# A nanobody against a phage tail assembly protein

The surface this nanobody covers is made of helices and their adjoining loops, with a hydrophobic patch lying between a glutamine-bearing loop and a run of acidic side chains. It belongs to a phage tail assembly protein from the Rhizobium/Agrobacterium group. All structures and outcomes described here are computed predictions, and none has been measured.

Target sequence: MATVTVKKGATPSEEIVDDANRVVFETDKRGRRIGFRKMSMSMRRRLFKILSAEAGSKVQYVGLAAVAVCVTQINDDPISFPQTESEIDFLIDRLDDDGFEAVGAGMKKHFKIGETSGKVADEAKN

Starting nanobody: DVQLVESGGGLVQPGGSLRLSCAASGRTISDFTMGWFRQAPGKEREFIGAISRSGFLTYYALSEYGRFTISRDNSKNTLYLQMNSLRPEDTAVYYCAAFERIRDLIASNVAYWGQGTLVTVSS

Predicted complex (target, then binder):
């Protein structure tokens, strides 16, 4: 899988270089700086553990939660990986539509998620 | 307010494909997270998936993973559902939905519904 770190002057200036845990930034329509990273298998397992405690309740919610837990910072406020569904809900509400749109654009831009020539993604569910 | 009209339903054989469209009028769909639901006879309305305002994020129910693809064309004010590898259990009325907010992608939070289009999967 190709890295999205590109040094052509037009790259987002907020990249953090890390072997496995690169954090990138996008600014949402309200001017908030949203930091986020790519979902890892360990993050996916942690998320499923939280959601399986609430099993059977919110299939459509899983997609929102998967995006939210990738967020590591809003402005100057670092965001720890949520430990409960209530913490996930709070983060979803805090991000709102503007935050989610910024992360979505950034996932495509920095990690090439959902941008495969003409293919509609089976990605982003996580 | 926005009015949503689905089309493209019909009879299709198992293994076939269908593309549903949802034409909007009144307001641009670029203001909404858009989604698809379906309701089989005798069952509750079931979430299929949703797509964010700009189309960068898509969310699918796990049971439909890989067979159904949601897309939108904001310039045509239209939402789409591509359904492949159809099975008899996909027989249902399919509904277009608009959400004012991305927070809850459940039927009780839908701001506007379409009237539905019937898909029948049968030999």

Residues are numbered sequentially along each chain, without an antibody numbering scheme. Every mutation is in the nanobody, and each mutant is compared with the reference, the best design up to that point.

## CDR2 along the helix

F56A leaves predicted affinity about the same, and the starting design remains the reference. In CDR2, F56 lies against the target's helical residues G104, A105 and K108, of which alanine reaches only G104. The nanobody shifts, however, and its R53 gains a salt bridge to target D97, which may offset the lost packing.

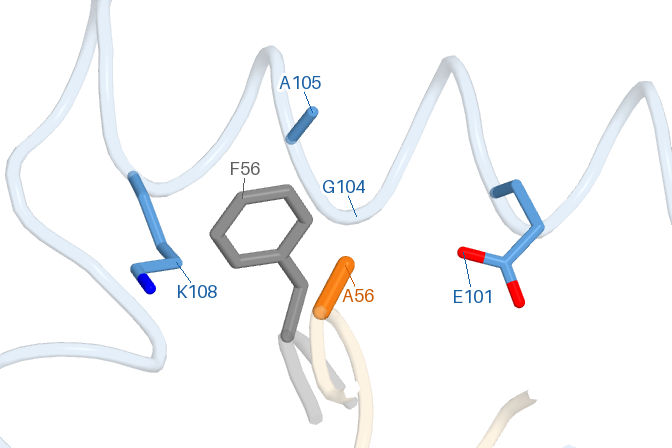
F56A beside target E101, G104, A105 and K108, with the old side chain gray, the new one orange and target residues blue. Only one of the repeated predictions is pictured each time, with dashes for its possible hydrogen bonds; the text counts only contacts that most of the models share.

## CDR3 between the acidic residues and the Q60 loop

The R103H mutant ranks worse. In the reference, this CDR3 arginine forms a salt bridge with target D93. Histidine is shorter and mostly uncharged at neutral pH, so it probably cannot replace that pairing, although the mutant yields no reliable binding geometry to inspect.

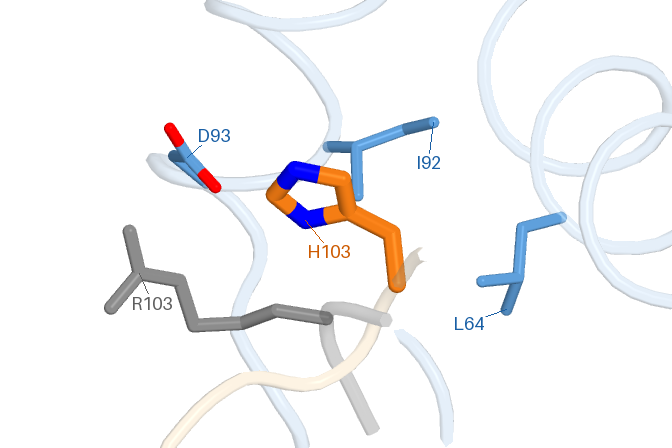
R103H with target L64, I92 and D93.

With R103L, predicted affinity is also lower. Leucine offers no charge to target D93, and the nanobody's placement is again uncertain. Both replacements suggest that the position benefits from a long, positive side chain, and R103 stays.

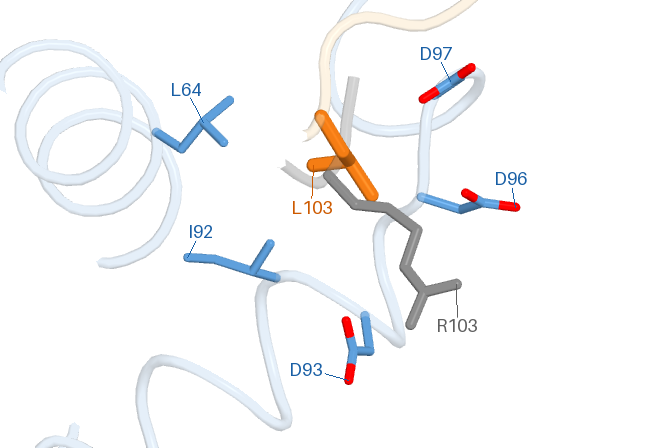
R103L with target L64, I92, D93, D96 and D97.

I106L, further along CDR3, ranks better and becomes the reference. Isoleucine only grazes target Q60, whereas leucine rests against both K58 and Q60, so the same atoms differently branched seem to fit this loop more closely. The nanobody also moves, pairing its R53 with target D97, though that bridge accompanies F56A without a net gain.

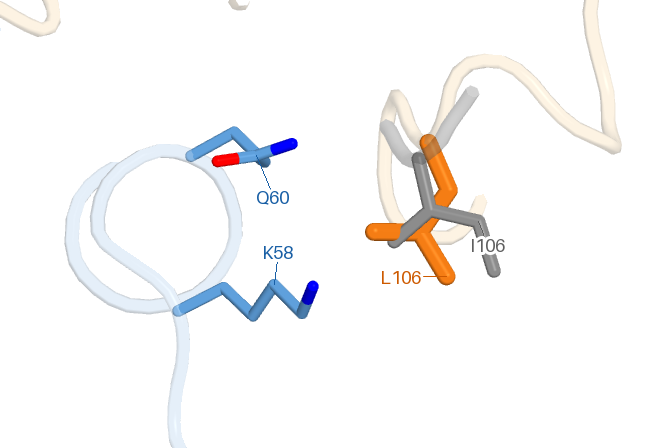
I106L with target K58 and Q60.

Next door, L105N makes predicted affinity far lower and is dropped. L105 packs against target Q60 and L64, and its backbone hydrogen-bonds to Q60. Asparagine is similar in size but polar, plausibly a poor partner for L64, and the mutant cannot be placed with confidence.

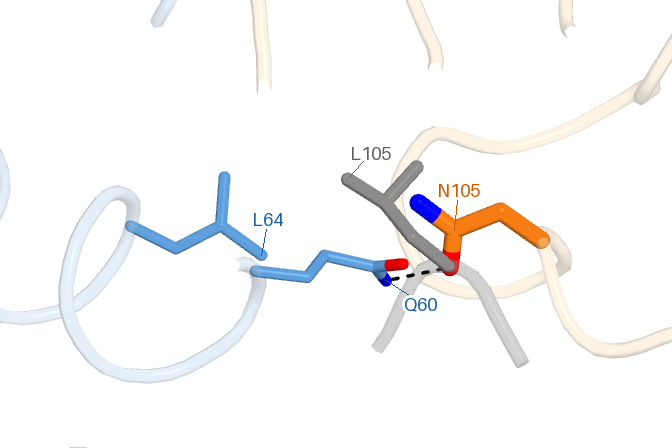
L105N with target Q60 and L64.

R101Y ranks far worse, so R101 is retained. This CDR3 arginine only brushes target D93, D96 and D97, and direct contacts hardly explain the loss. Its charge may complement the acidic cluster from a distance, or it may support the shape of its own loop. The tyrosine mutant gives no dependable complex to distinguish these ideas.

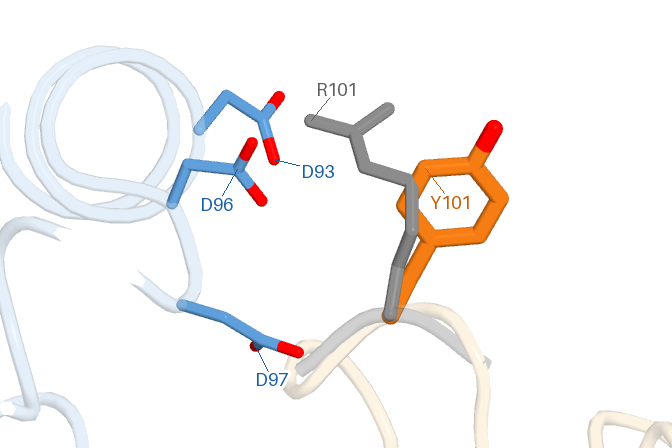
R101Y with target D93, D96 and D97.

## The helix around E101 and the CDR3 flank

Predicted affinity is lower for R53Y in CDR2, and the reference stands. R53 forms salt bridges with target D97 and D98 and a backbone hydrogen bond to E101, while sitting near the like charge of K29. Tyrosine packs against target K29, D97 and E101 and hydrogen-bonds to D98. Removing the repulsion and adding packing apparently fail to repay the lost salt bridges and backbone bond.

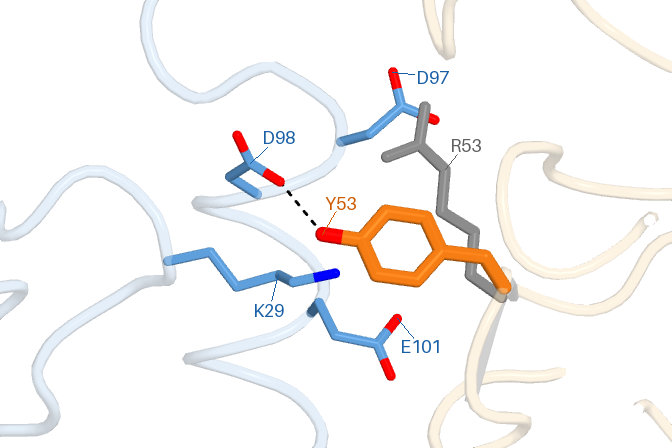
R53Y with target K29, D97, D98 and E101.

The double mutant S52R with L105Q ranks far worse, and neither mutation is kept. In the reference, S52 of CDR2 hydrogen-bonds to target E101, and L105 of CDR3 lies against target Q60 and L64. Arginine may be too bulky for the serine's place despite its suitable charge, while glutamine puts an amide beside a hydrophobic residue, as L105N does. No trustworthy arrangement emerges, and the loss cannot be assigned to either change.

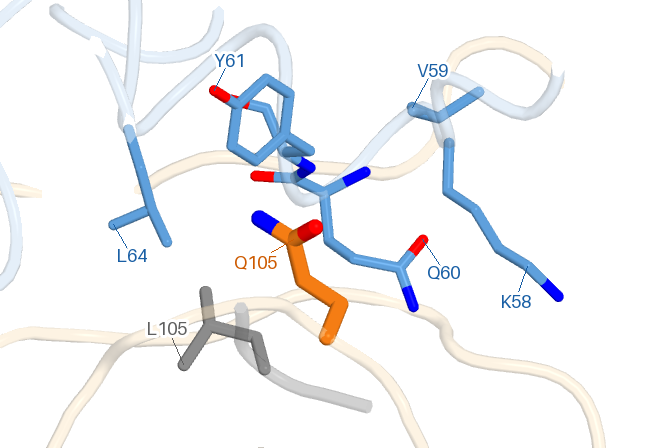
L105Q laid onto the reference pose, with target K58, V59, Q60, Y61 and L64.

F56I gives higher predicted affinity and joins L106 in the reference. Isoleucine preserves the contacts with target G104, A105 and K108 and adds packing against E101. Since alanine roughly matches phenylalanine here, the ring seems dispensable, and a compact, branched side chain may follow the helix surface better than either.

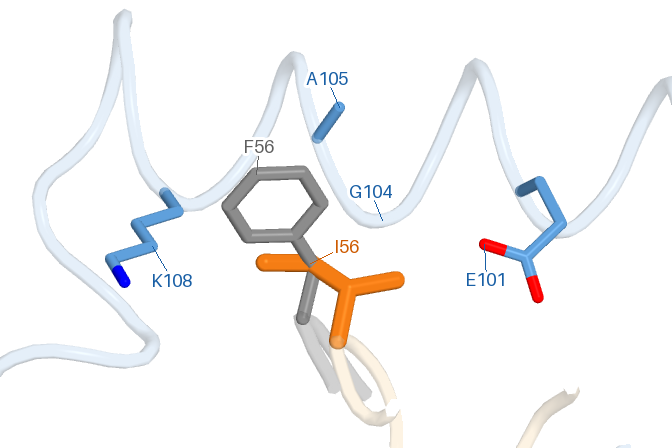
F56I with target E101, G104, A105 and K108.

Together, L106I and S108E rank worse and are set aside. Back at position 106, isoleucine touches target K58 but gives up the packing on Q60. Nanobody residue 108, also in CDR3, makes no lasting target contact as serine or glutamate. The result agrees with the earlier preference for leucine over isoleucine, but the added negative charge could contribute too.

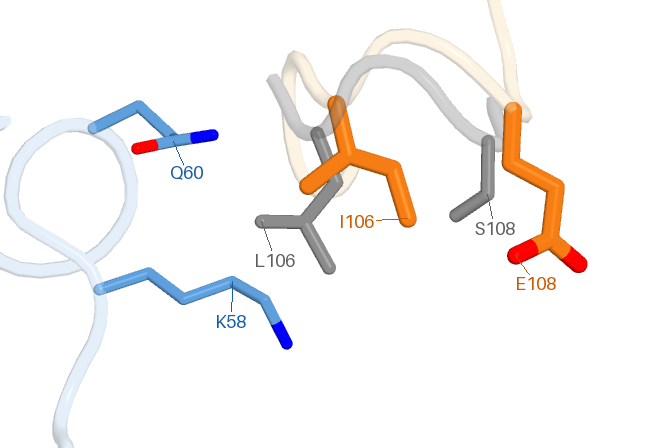
L106I and S108E with target K58 and Q60.

## Around the hydrophobic patch at L64 and F100

For L57Y, predicted affinity is far lower, and leucine stays. This CDR2 residue sits on target F100 and G104. Tyrosine keeps both contacts and even hydrogen-bonds to their backbone, but the nanobody is displaced. Its Y59 gains packing on target Q60, while its I56, I102 and L105 lose packing on target E101, D96 and L64, respectively. The larger ring appears to win local bonds at the expense of fit across the interface.

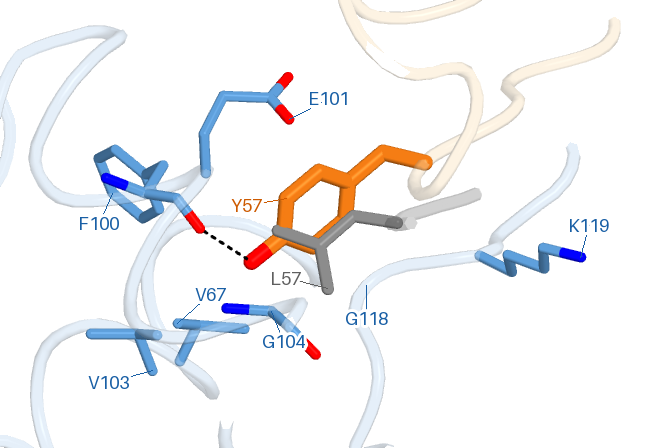
L57Y with target V67, F100, E101, V103, G104, G118 and K119.

The CDR3 pair D104E and L105F ranks better, and both mutations are carried forward. Aspartate scarcely reaches target Q60, Y61 and L64, whereas glutamate, one methylene longer, packs against Q60 and Y61. Phenylalanine covers target Q60 and L64 as leucine does, with a hydrogen bond between its backbone and that of Q60. As the nanobody resettles, its framework residue A61 meets target V59. Longer reach and a broader nonpolar face could each help, but neither mutation is tested alone.

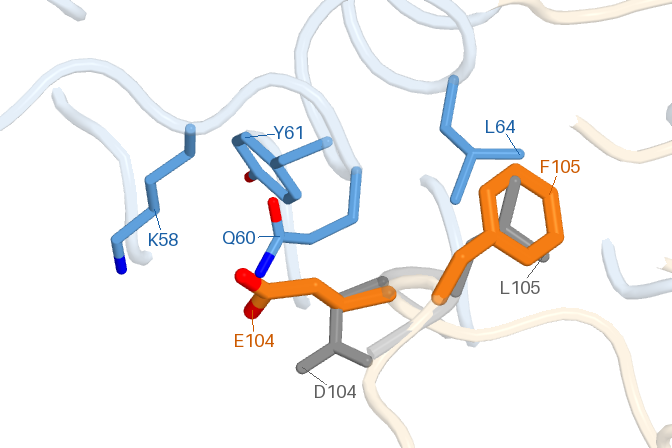
D104E and L105F with target K58, Q60, Y61 and L64.

L57P ranks far worse than this new reference. It removes the leucine that covers target F100 and G104, and the resulting complex is poorly defined. Proline restricts the backbone and lacks an amide hydrogen, so it may distort CDR2 as well as reduce packing. Taken with L57Y, this suggests a site closely suited to leucine, which is retained.

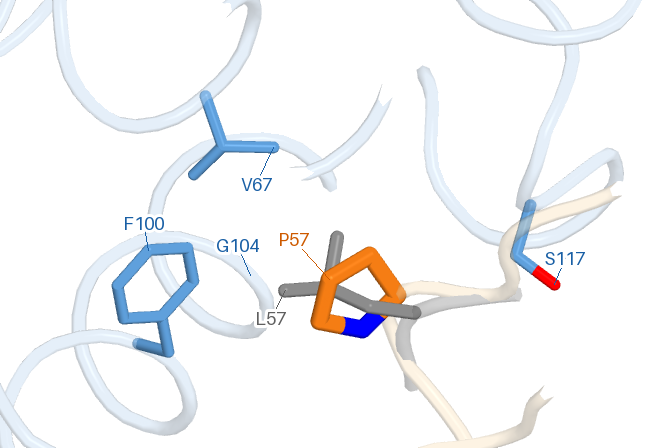
L57P laid onto the reference pose, with target V67, F100, G104 and S117.

## The CDR2 turn and the edge of CDR3

G55H brings far lower predicted affinity and is not adopted. Contacts do not account for this, because G55 has no persistent partner on the target and the mutant has no convincing placement. Glycine allows backbone angles that other residues find costly, and CDR2 may need such a turn to position the neighbouring side chains.

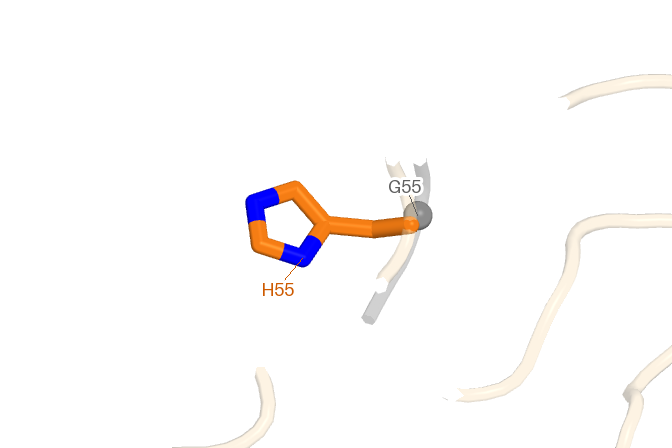
G55H laid onto the reference pose, with no target residue near enough to be drawn.

The ranking is essentially unchanged by L106T, so the reference keeps leucine. Threonine makes only glancing contact with target Q60, where leucine packs, but a shift brings framework F47 against target V59 and may compensate. Threonine branches close to the backbone just as isoleucine does, so branching alone is unlikely to explain the preferences here.

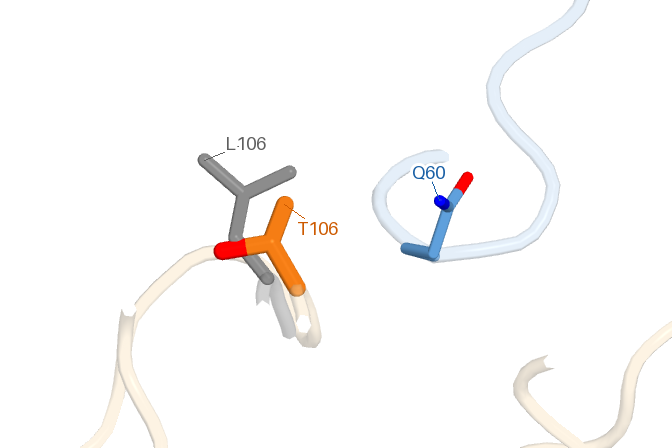
L106T with target Q60.

S54N ranks worse, and serine stays. S54 hydrogen-bonds to target E101 through both backbone and side chain. Asparagine still bonds to E101 and packs against it, but the backbone bond disappears and the nanobody shifts, also losing the hydrogen bonds to E101 from its S52 and R53. R53 trades its salt bridge with target D97 for bridges with D98 and E101. The small serine seems to permit a network that these new charge pairs do not make up for.

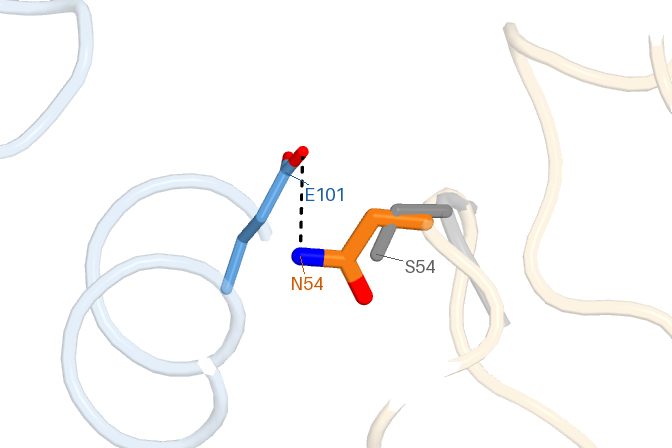
S54N with target E101.

## The interface as a whole

The best design carries F56I, D104E, L105F and I106L. It ranks far better than the start, and its interface is predicted with confidence.

Final nanobody: DVQLVESGGGLVQPGGSLRLSCAASGRTISDFTMGWFRQAPGKEREFIGAISRSGILTYYALSEYGRFTISRDNSKNTLYLQMNSLRPEDTAVYYCAAFERIREFLASNVAYWGQGTLVTVSS

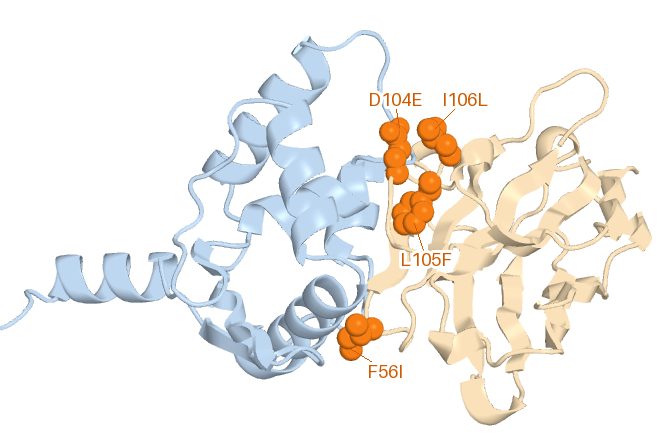
The final complex, with the target pale blue, the nanobody pale orange and side chains that differ from the start as orange spheres.

Against the target's hydrophobic patch and the helix beside it, the predictions favor nonpolar side chains of fitting size: leucine at nanobody position 57 over target F100 and G104, and isoleucine at 56 along the stretch from E101 to K108. The nanobody's Y59 and I102, never varied here, complete this packing around target L64.

At the target's Q60 loop, they favor leucine or phenylalanine at nanobody position 105, with its backbone bonded to Q60, and the pairing of E104 with F105 ranks best. Position 106 prefers leucine to isoleucine but tolerates threonine.

Facing the acidic residues, the favored nanobody keeps arginines at 53, 101 and 103, small hydrogen-bond donors at 52 and 54 around target E101, and glycine at 55 in the turn. The changes to avoid, by these predictions, are removing those positive charges, placing a polar amide at 105, enlarging residue 54 or 55, and putting tyrosine or proline at 57.